The target is the tail terminator from Nocardiaceae.

Target sequence: MSVNNFPPIDDLPDWPDVEDLLCTYFERFGTAVTQRPAPDDFEAMLAAGGTLIEVLRAGGGAPDGRLDYAPMVVAVTTAKRRQSWQVMNQLRKAVKVANSGLTIDGTLVHSITETGELSMVPQIDPEDRTVELTFLVVTPLPRRSR

Starting binder sequence: SEAFRRLYERLRRLLYSDAEAEDIVEIVEEVYEEIKKLRGEKAKRIFKGLSKLRDFVYKKINSGERLSDLEAFKILLRLLRAVEYFISLEQ

Predicted complex (target, then binder):
């Protein structure tokens, strides 16, 4: 019944799924997820020497309609805080490579930079096994999403 | 269990909105009260962390400081993770 006054939504460009992009980029360093595993699986992974990498978008947007600026909270958890820092430092090296721009799984990433802001927000993990940093991921809007 | 599912949905809505400080305090208190009721060593560990998070929020507000957007996001995310944990245990 409606008059189509605007293009079908499927014809409009899609912004990249930055959470998935970062999970793909970081998966060689551990288990990269956007949702924490079930509690027994989580604790079993840590006890077995595994590494959990949680990737979550903390807002941002595309104020110019061309570049999407995604602040990404990345948390590394292993059995011990020192080991978690060792893994985080590997992620920081990988981010430095991506800072010059690259393609991840067919998607152009303009830049990934470490934002450097110190977080004073307490973790709920009383064993302090989690190390967290924020990265800014900038992606362009593809020209034609078709 | 129903309480945790309702808190989960509220946390998801707040996480993707411009939550005001009053909204943050309200949800911190509600999660605090629900987790306070729980027993077990894992619940006690999470409750201790939650208590520190609650203290952080009140310290900011009592000092007249504002929560930054990133701080608010992290607070809401930590609450969501705690609630998700207990929802998953009910399965």
């Amino acid at each position: 019944m409606s008059v189509n006054n605007f293009p079908p939504i499927d014809d409009l460009p899609d912004w990249p799924d930055v959470e998935d992009l970062l999970c793909t980029y970081f998966e060689r360093f551990g288990t990269a997820v956007t949702q924490r595993p079930a509690p027994d699986d989580f604790e079993a992974m840590l006890a077995a020497g595994g590494t959990l990498i949680e990737v979550l978008r903390a807002g941002g947007g595309a104020p110019d309609g061309r570049l999407d600026y995604a602040p990404m909270v990345v948390a590394v958890t292993t059995a011990k805080r020192r080991q978690s820092w060792q893994v985080m430092n590997q992620l920081r090296k990988a981010v430095k490579v991506a800072n010059s721009g690259l393609t991840i799984d067919g998607t152009l990433v303009h830049s990934i930079t470490e934002t450097g802001e110190l977080s004073m927000v307490p973790q709920i993990d009383p064993e302090d096994r989690t190390v967290e940093l924020t990265f800014l991921v900038v992606t362009p809007l593809p020209r034609r999403s078709r | 269990s129903e309480a945790f599912r309702r808190l989960y949905e509220r946390l998801r809505r707040l996480l993707y909105s411009d939550a005001e400080a009053e909204d943050i305090v309200e949800i911190v208190e509600e999660v605090y009260e629900e987790i306070k009721k729980l027993r077990g060593e894992k619940a006690k560990r999470i409750f201790k962390g939650l208590s520190k998070l609650r203290d952080f929020v009140y310290k900011k507000i009592n000092s007249g400081e504002r929560l930054s957007d990133l701080e608010a996001f992290k607070i809401l995310l930590r609450l969501l993770r705690a609630v998700e944990y207990f929802i998953s245990l009910e399965q």

Every structure and binding effect described here is a computational prediction, not a measurement.

## Design 1

Problem: How does the binder edit Y16->K compare with the starting baseline in affinity for the target?

Solution: It is predicted to far outperform it, and becomes the new baseline. In helix 1, Y16 has no steady target contact, and lysine only grazes target Q35. Elsewhere, binder K42 gains a salt bridge to target D125, and binder R78 a hydrogen bond to the target's V121 backbone. The edited residue's own contacts hardly explain so large a gain.

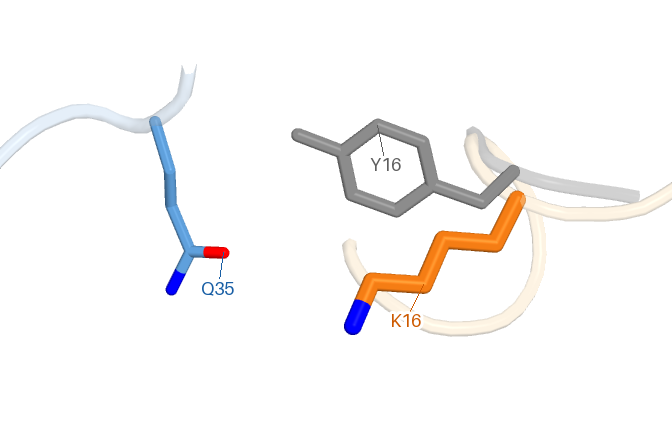
Y16->K beside target Q35, with the old side chain gray, the new one orange and target residues blue. Dashes in these pictures mark polar contacts in a single prediction; the discussion ignores those that don't recur across predictions.

## Design 2

Problem: Is E71->Q with R78->F, both in helix 4, an upgrade?

Solution: No, a predicted downgrade, so the baseline stays. Q71 loosens the packing that E71 has against target V121. Phenylalanine still lies against the target's P122 to I124 loop, but cannot replace arginine's salt bridge to target E132 or its hydrogen bond to the V121 backbone. Those polar losses are a likely cause, though either edit could contribute.

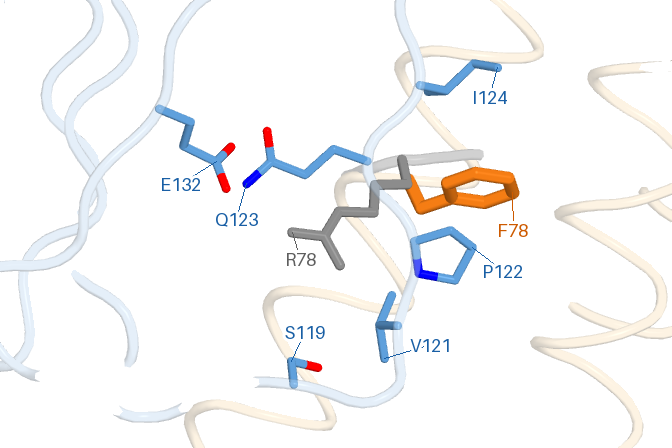
R78->F with target V121 to I124 and E132.

## Design 3

Problem: Would K74->Q make a stronger or a weaker candidate for binding?

Solution: Weaker, the prediction suggests, and the edit is dropped. In helix 4, lysine packs against target S119 and V121 and hydrogen bonds to T134. Glutamine keeps V121 and bonds to S119, but loses T134. A shorter, neutral polar side chain seems a poorer fit here.

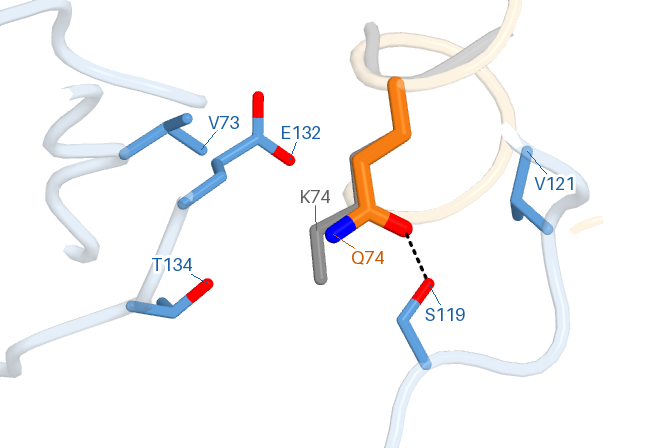
K74->Q with target S119, V121 and T134.

## Design 4

Problem: Which direction does binding move with R78->Y and E84->D?

Solution: Sharply downward in the prediction, and neither edit is kept. In the baseline, binder R78 pairs with target E132, and binder E84 with target R36. Tyrosine removes one charge and aspartate shortens the reach of the other, so both salt bridges may suffer. The complex cannot be placed reliably, however, and the new contacts are unknown.

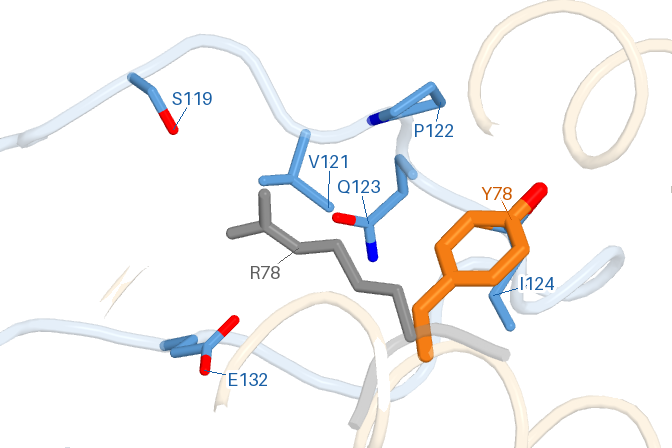
R78->Y with target V121 to I124 and E132.

## Design 5

Problem: How does the variant with F56->L and R78->Y compare with the baseline?

Solution: Its predicted affinity falls short, and the baseline holds. In helix 3, F56 covers target M120, V121 and P122, whereas the smaller leucine reaches only M120. Y78 rests against target P122 and I124 without arginine's salt bridge or backbone bond. Both edits give up contacts with the same loop, so neither can be blamed alone.

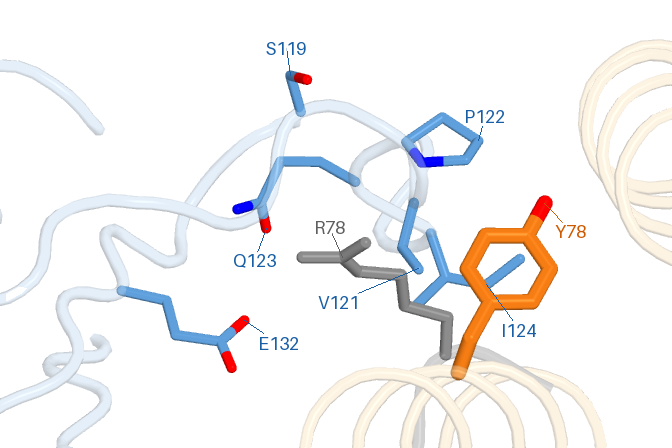
R78->Y with target V121, P122, I124 and E132.

## Design 6

Problem: Is E84->K an upgrade?

Solution: No, it is computed to be a downgrade and is set aside. Glutamate in helix 4 forms a salt bridge with target R36, while lysine scarcely meets that residue. Binder R12 also loses its hydrogen bond to target Q35. Putting a positive charge beside the target's arginine probably turns attraction into repulsion.

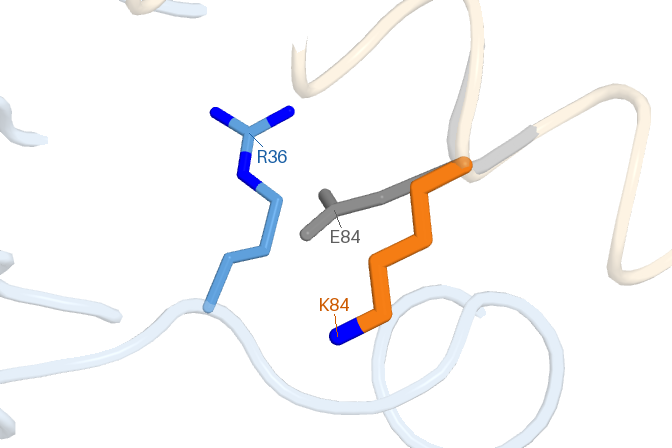
E84->K beside target R36.

## Design 7

Problem: Would F73->H with E84->V make a stronger or a weaker candidate?

Solution: Weaker, by prediction, so both are left behind. In helix 4, F73 sits on a hydrophobic patch formed by target L56, A58 and V73, and the more polar histidine retains only A58. V84 finds target F42 but surrenders the salt bridge to R36. Binder R81 also switches partners, from target E54 to E132. Either edit could account for the decline.

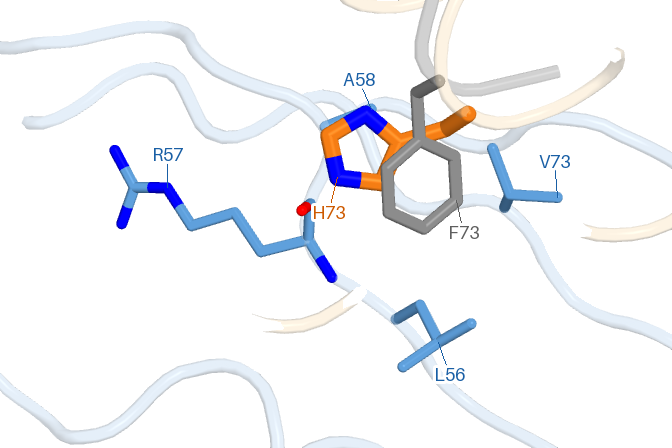
F73->H with target L56, A58 and V73.

## Design 8

Problem: Which direction does binding move with K52->R and K74->V?

Solution: Nowhere; predicted binding stays about flat, and the baseline is unchanged. Position 52 in helix 3 only skims the target near P122 with either side chain. V74 loses the bond to target T134 but packs against L118 and V121. Since glutamine loses that bond too and fares worse, hydrophobic packing may compensate here, although R52 could also help.

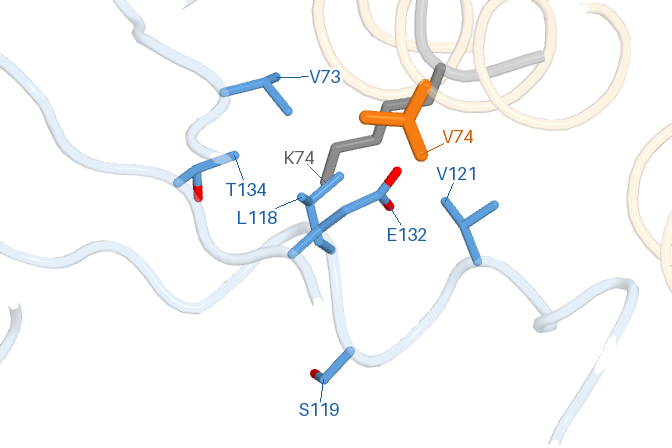
K74->V with target L118, V121 and T134.

## Design 9

Problem: How does the variant with G49->L and L77->R compare with the baseline?

Solution: It is predicted to fall far short and is discarded. In helix 3, G49 lies lightly against target Q123 and I124, while leucine packs against I124 and P126. In helix 4, R77 keeps leucine's contact with target L56 and adds a salt bridge to E132. These added contacts do not explain the loss. Crowding the loop or burying a charge beside L56 might.

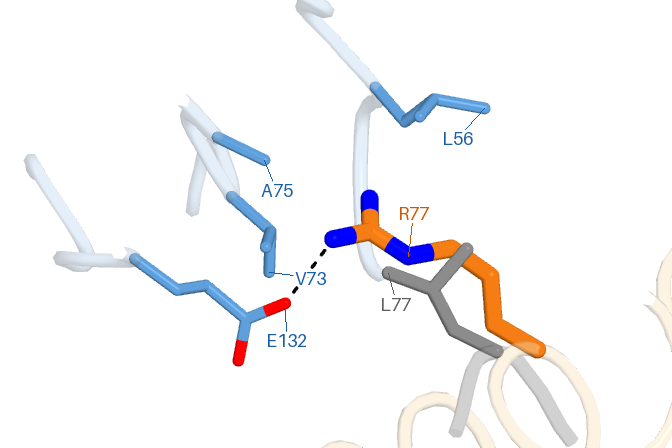
L77->R with target L56 and E132.

## Design 10

Problem: Is R45->K with R81->W an upgrade?

Solution: No, the modelled binding is a downgrade, and the baseline stands. In helix 3, R45 forms salt bridges with target D125 and E127, whereas lysine merely packs against P126. In helix 4, tryptophan removes the like-charge encounter between binder R81 and target R36, but also the salt bridge to target E54. It packs against both instead. Binder E84 loses its bridge to R36 as well, so the lost charge pairs plausibly outweigh the new packing.

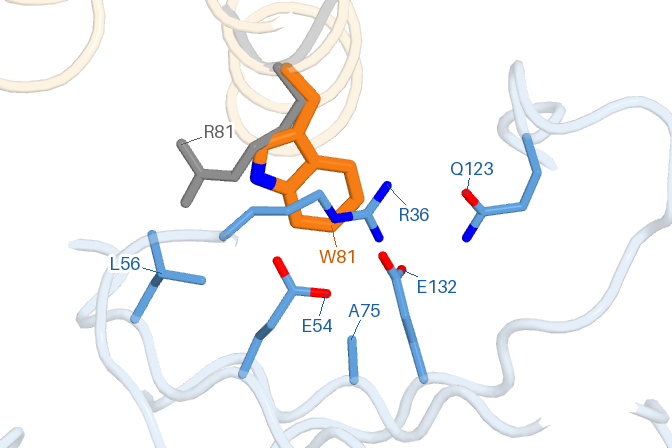
R81->W with target R36 and E54.

## Design 11

Problem: Would Y8->F with S88->L make a stronger or a weaker candidate?

Solution: Much stronger, the prediction indicates, and both edits enter the baseline. In helix 1, Y8 only brushes target P39, while phenylalanine packs against it. In helix 4, S88 hardly reaches target E43, but leucine settles against P39, F42 and E43. Binder R12 also gains a hydrogen bond to the target's R36 backbone. Together, the more hydrophobic side chains appear to cover an underused target helix, though their separate shares are unknown.

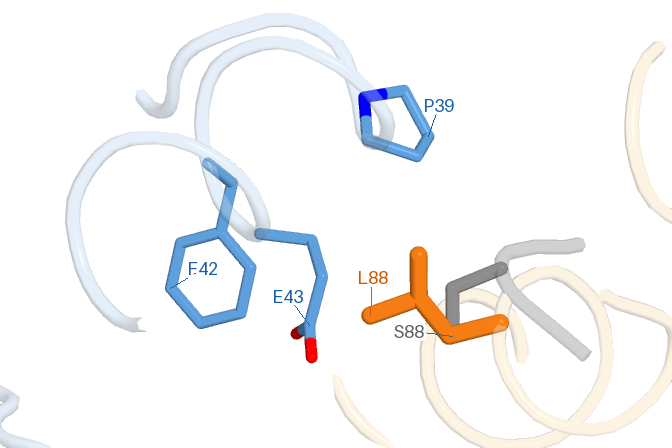
S88->L with target P39, F42 and E43.

## Design 12

Problem: Which direction does binding move with L53->M and L77->M?

Solution: Upward, as computed, and this pair is carried forward. In helix 3, M53 keeps leucine's contact with target I124 and extends to V121 and P122. In helix 4, M77 keeps target L56 and adds V73. Binder L15 also comes to rest on target L56. Methionine is longer and more flexible than leucine, which may let it fill these nonpolar spaces better, though neither edit is tested alone.

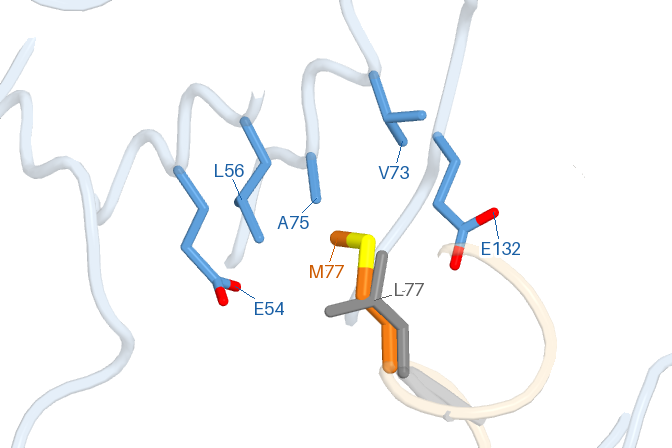
L77->M with target L56 and V73.

## Design 13

Problem: How does the variant with L15->K and L70->V compare with the baseline?

Solution: It trails in predicted affinity and is not adopted. In helix 1, K15 keeps leucine's packing against target L56 and gains a salt bridge to E54. In helix 4, shortening L70 to valine trades target T134 for A58. The new bridge apparently cannot offset the cost, which may come from a charge beside L56 or from the altered packing.

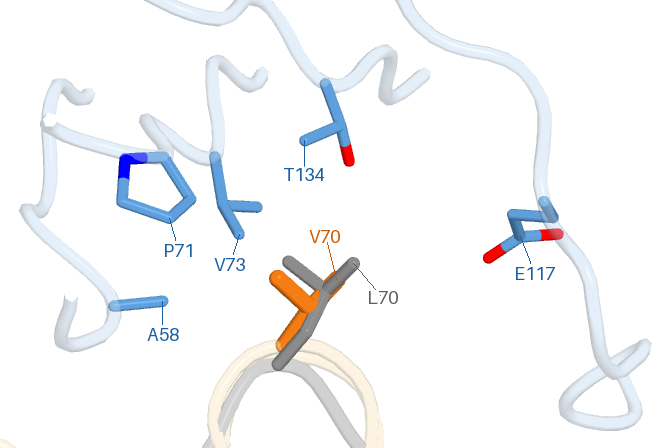
L70->V with target A58 and T134.

## Design 14

Problem: Is F56->W with L80->Q an upgrade?

Solution: No, more of a predicted sidegrade, so the baseline remains. Tryptophan preserves the packing against target M120, V121 and P122 and adds a hydrogen bond to the M120 backbone, while binder M53 loses touch with V121. In helix 4, Q80 packs against target R36 just as leucine does. Both edits seem tolerated, unless their effects cancel.

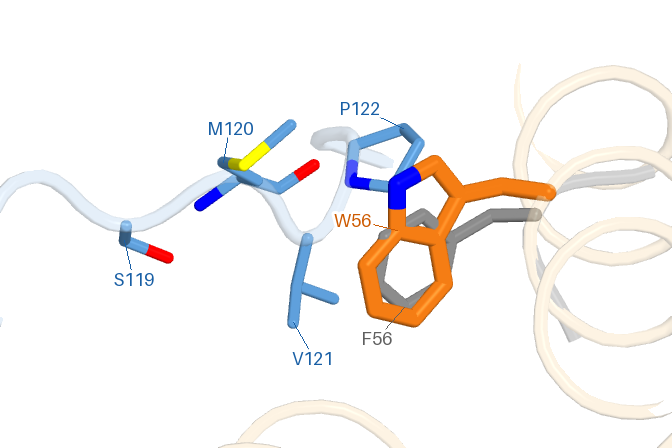
F56->W with target M120, V121 and P122.

## Design 15

Problem: Would L15->K with L80->Q make a stronger or a weaker candidate?

Solution: Weaker, it seems from the prediction, and neither is retained. K15 gives up firm packing against target L56 and only grazes it, along with R36 and E54. Q80 also slackens its contact with target R36. Because L80->Q appears in the previous design without a net loss, suspicion falls on the lysine.

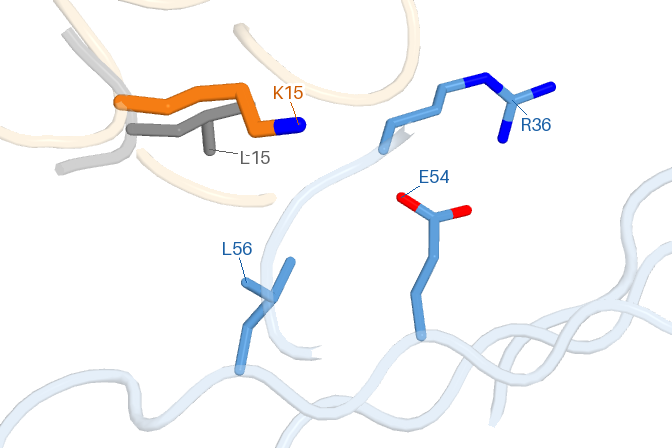
L15->K with target R36, E54 and L56.

## Design 16

Problem: Which direction does binding move with K60->F?

Solution: It stays essentially level in the prediction, and the baseline keeps K60. This helix 3 lysine makes only a glancing contact with target S119, and phenylalanine makes no lasting one. A hydrophobic ring probably offers little where it has no surface to cover.

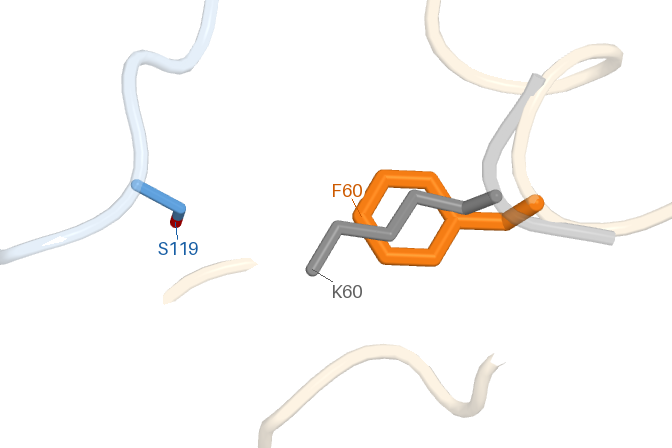
K60->F near target S119.

## Design 17

Problem: How does the variant with K16->E and M53->F compare with the baseline?

Solution: It is predicted to bind less well, so the baseline is kept. In the current baseline, K16 hydrogen bonds to target T34, including its backbone, and packs against Q35. Glutamate bonds to Q35 but loses T34. F53 touches the same target residues as methionine: V121, P122 and I124. The charge reversal shows the clearer loss, but the rigid ring may also fit less comfortably.

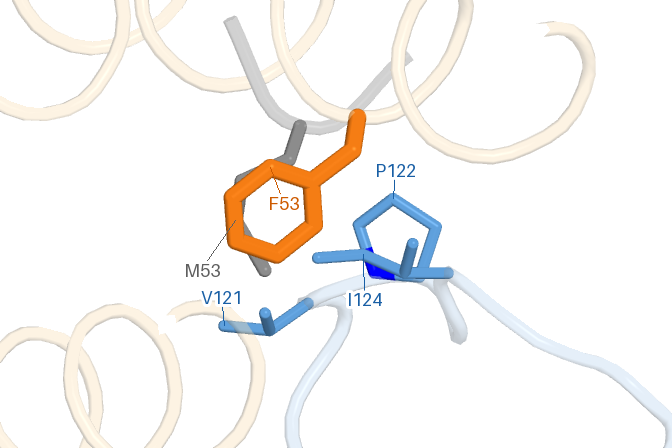
M53->F with target V121, P122 and I124.

## Design 18

Problem: Is L15->K alone an upgrade?

Solution: No, a predicted downgrade, and the baseline keeps leucine. Lysine replaces the packing against target L56 with faint contacts to L56 and R36, and neighbouring binder K16 loses its bond to the target's T34 backbone. This edit alone is enough to do harm. Every design containing it fares worse, with or without the E54 salt bridge, suggesting that the position suits a nonpolar side chain.

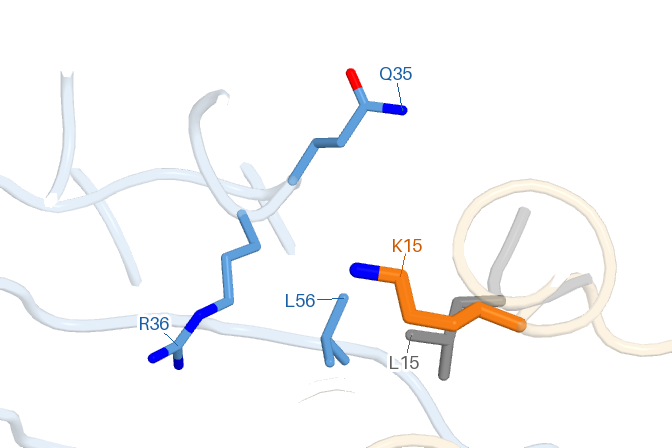
L15->K with target Q35, R36 and L56.

## What the target wants

The best design overall is Design 12, which carries Y8->F, Y16->K, L53->M, L77->M and S88->L. It is predicted to bind far better than the starting binder, with a confidently modelled interface.

Final binder sequence: SEAFRRLFERLRRLLKSDAEAEDIVEIVEEVYEEIKKLRGEKAKRIFKGLSKMRDFVYKKINSGERLSDLEAFKILMRLLRAVEYFILLEQ

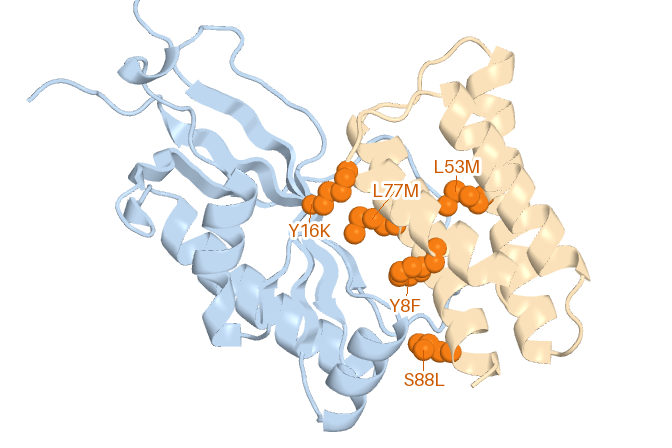
The final complex, with the target pale blue, the binder pale orange and the side chains that differ from the start shown as orange spheres.

The predictions favor hydrophobic side chains on three target surfaces. Binder F8 and L88 cover the helix around target P39. Binder L15, F73 and M77 cover the strand surface around target L56. Binder M53 and a large aromatic at position 56 follow the target loop from M120 to I124. Much of this evidence comes from paired edits, so the patches are better supported than the individual choices.

Around that packing, the predictions favor long, charged side chains with suitable partners. Binder R78 reaches target E132 and the loop backbone, R45 pairs with target D125 and E127, and R81 with target D128 and E132. Binder E84 meets target R36, and K16 bonds to target T34. Position 74 appears to accept lysine or valine better than glutamine, while positions 52 and 60 seem to matter little.

The predictions disfavor lysine at binder positions 15 and 84. Less certainly, they argue against aromatics at 78 and 81, smaller side chains at 56 and 73, and bulk at 49 combined with charge at 77. An added salt bridge does not guarantee better predicted binding, especially where it replaces a nonpolar side chain facing target L56.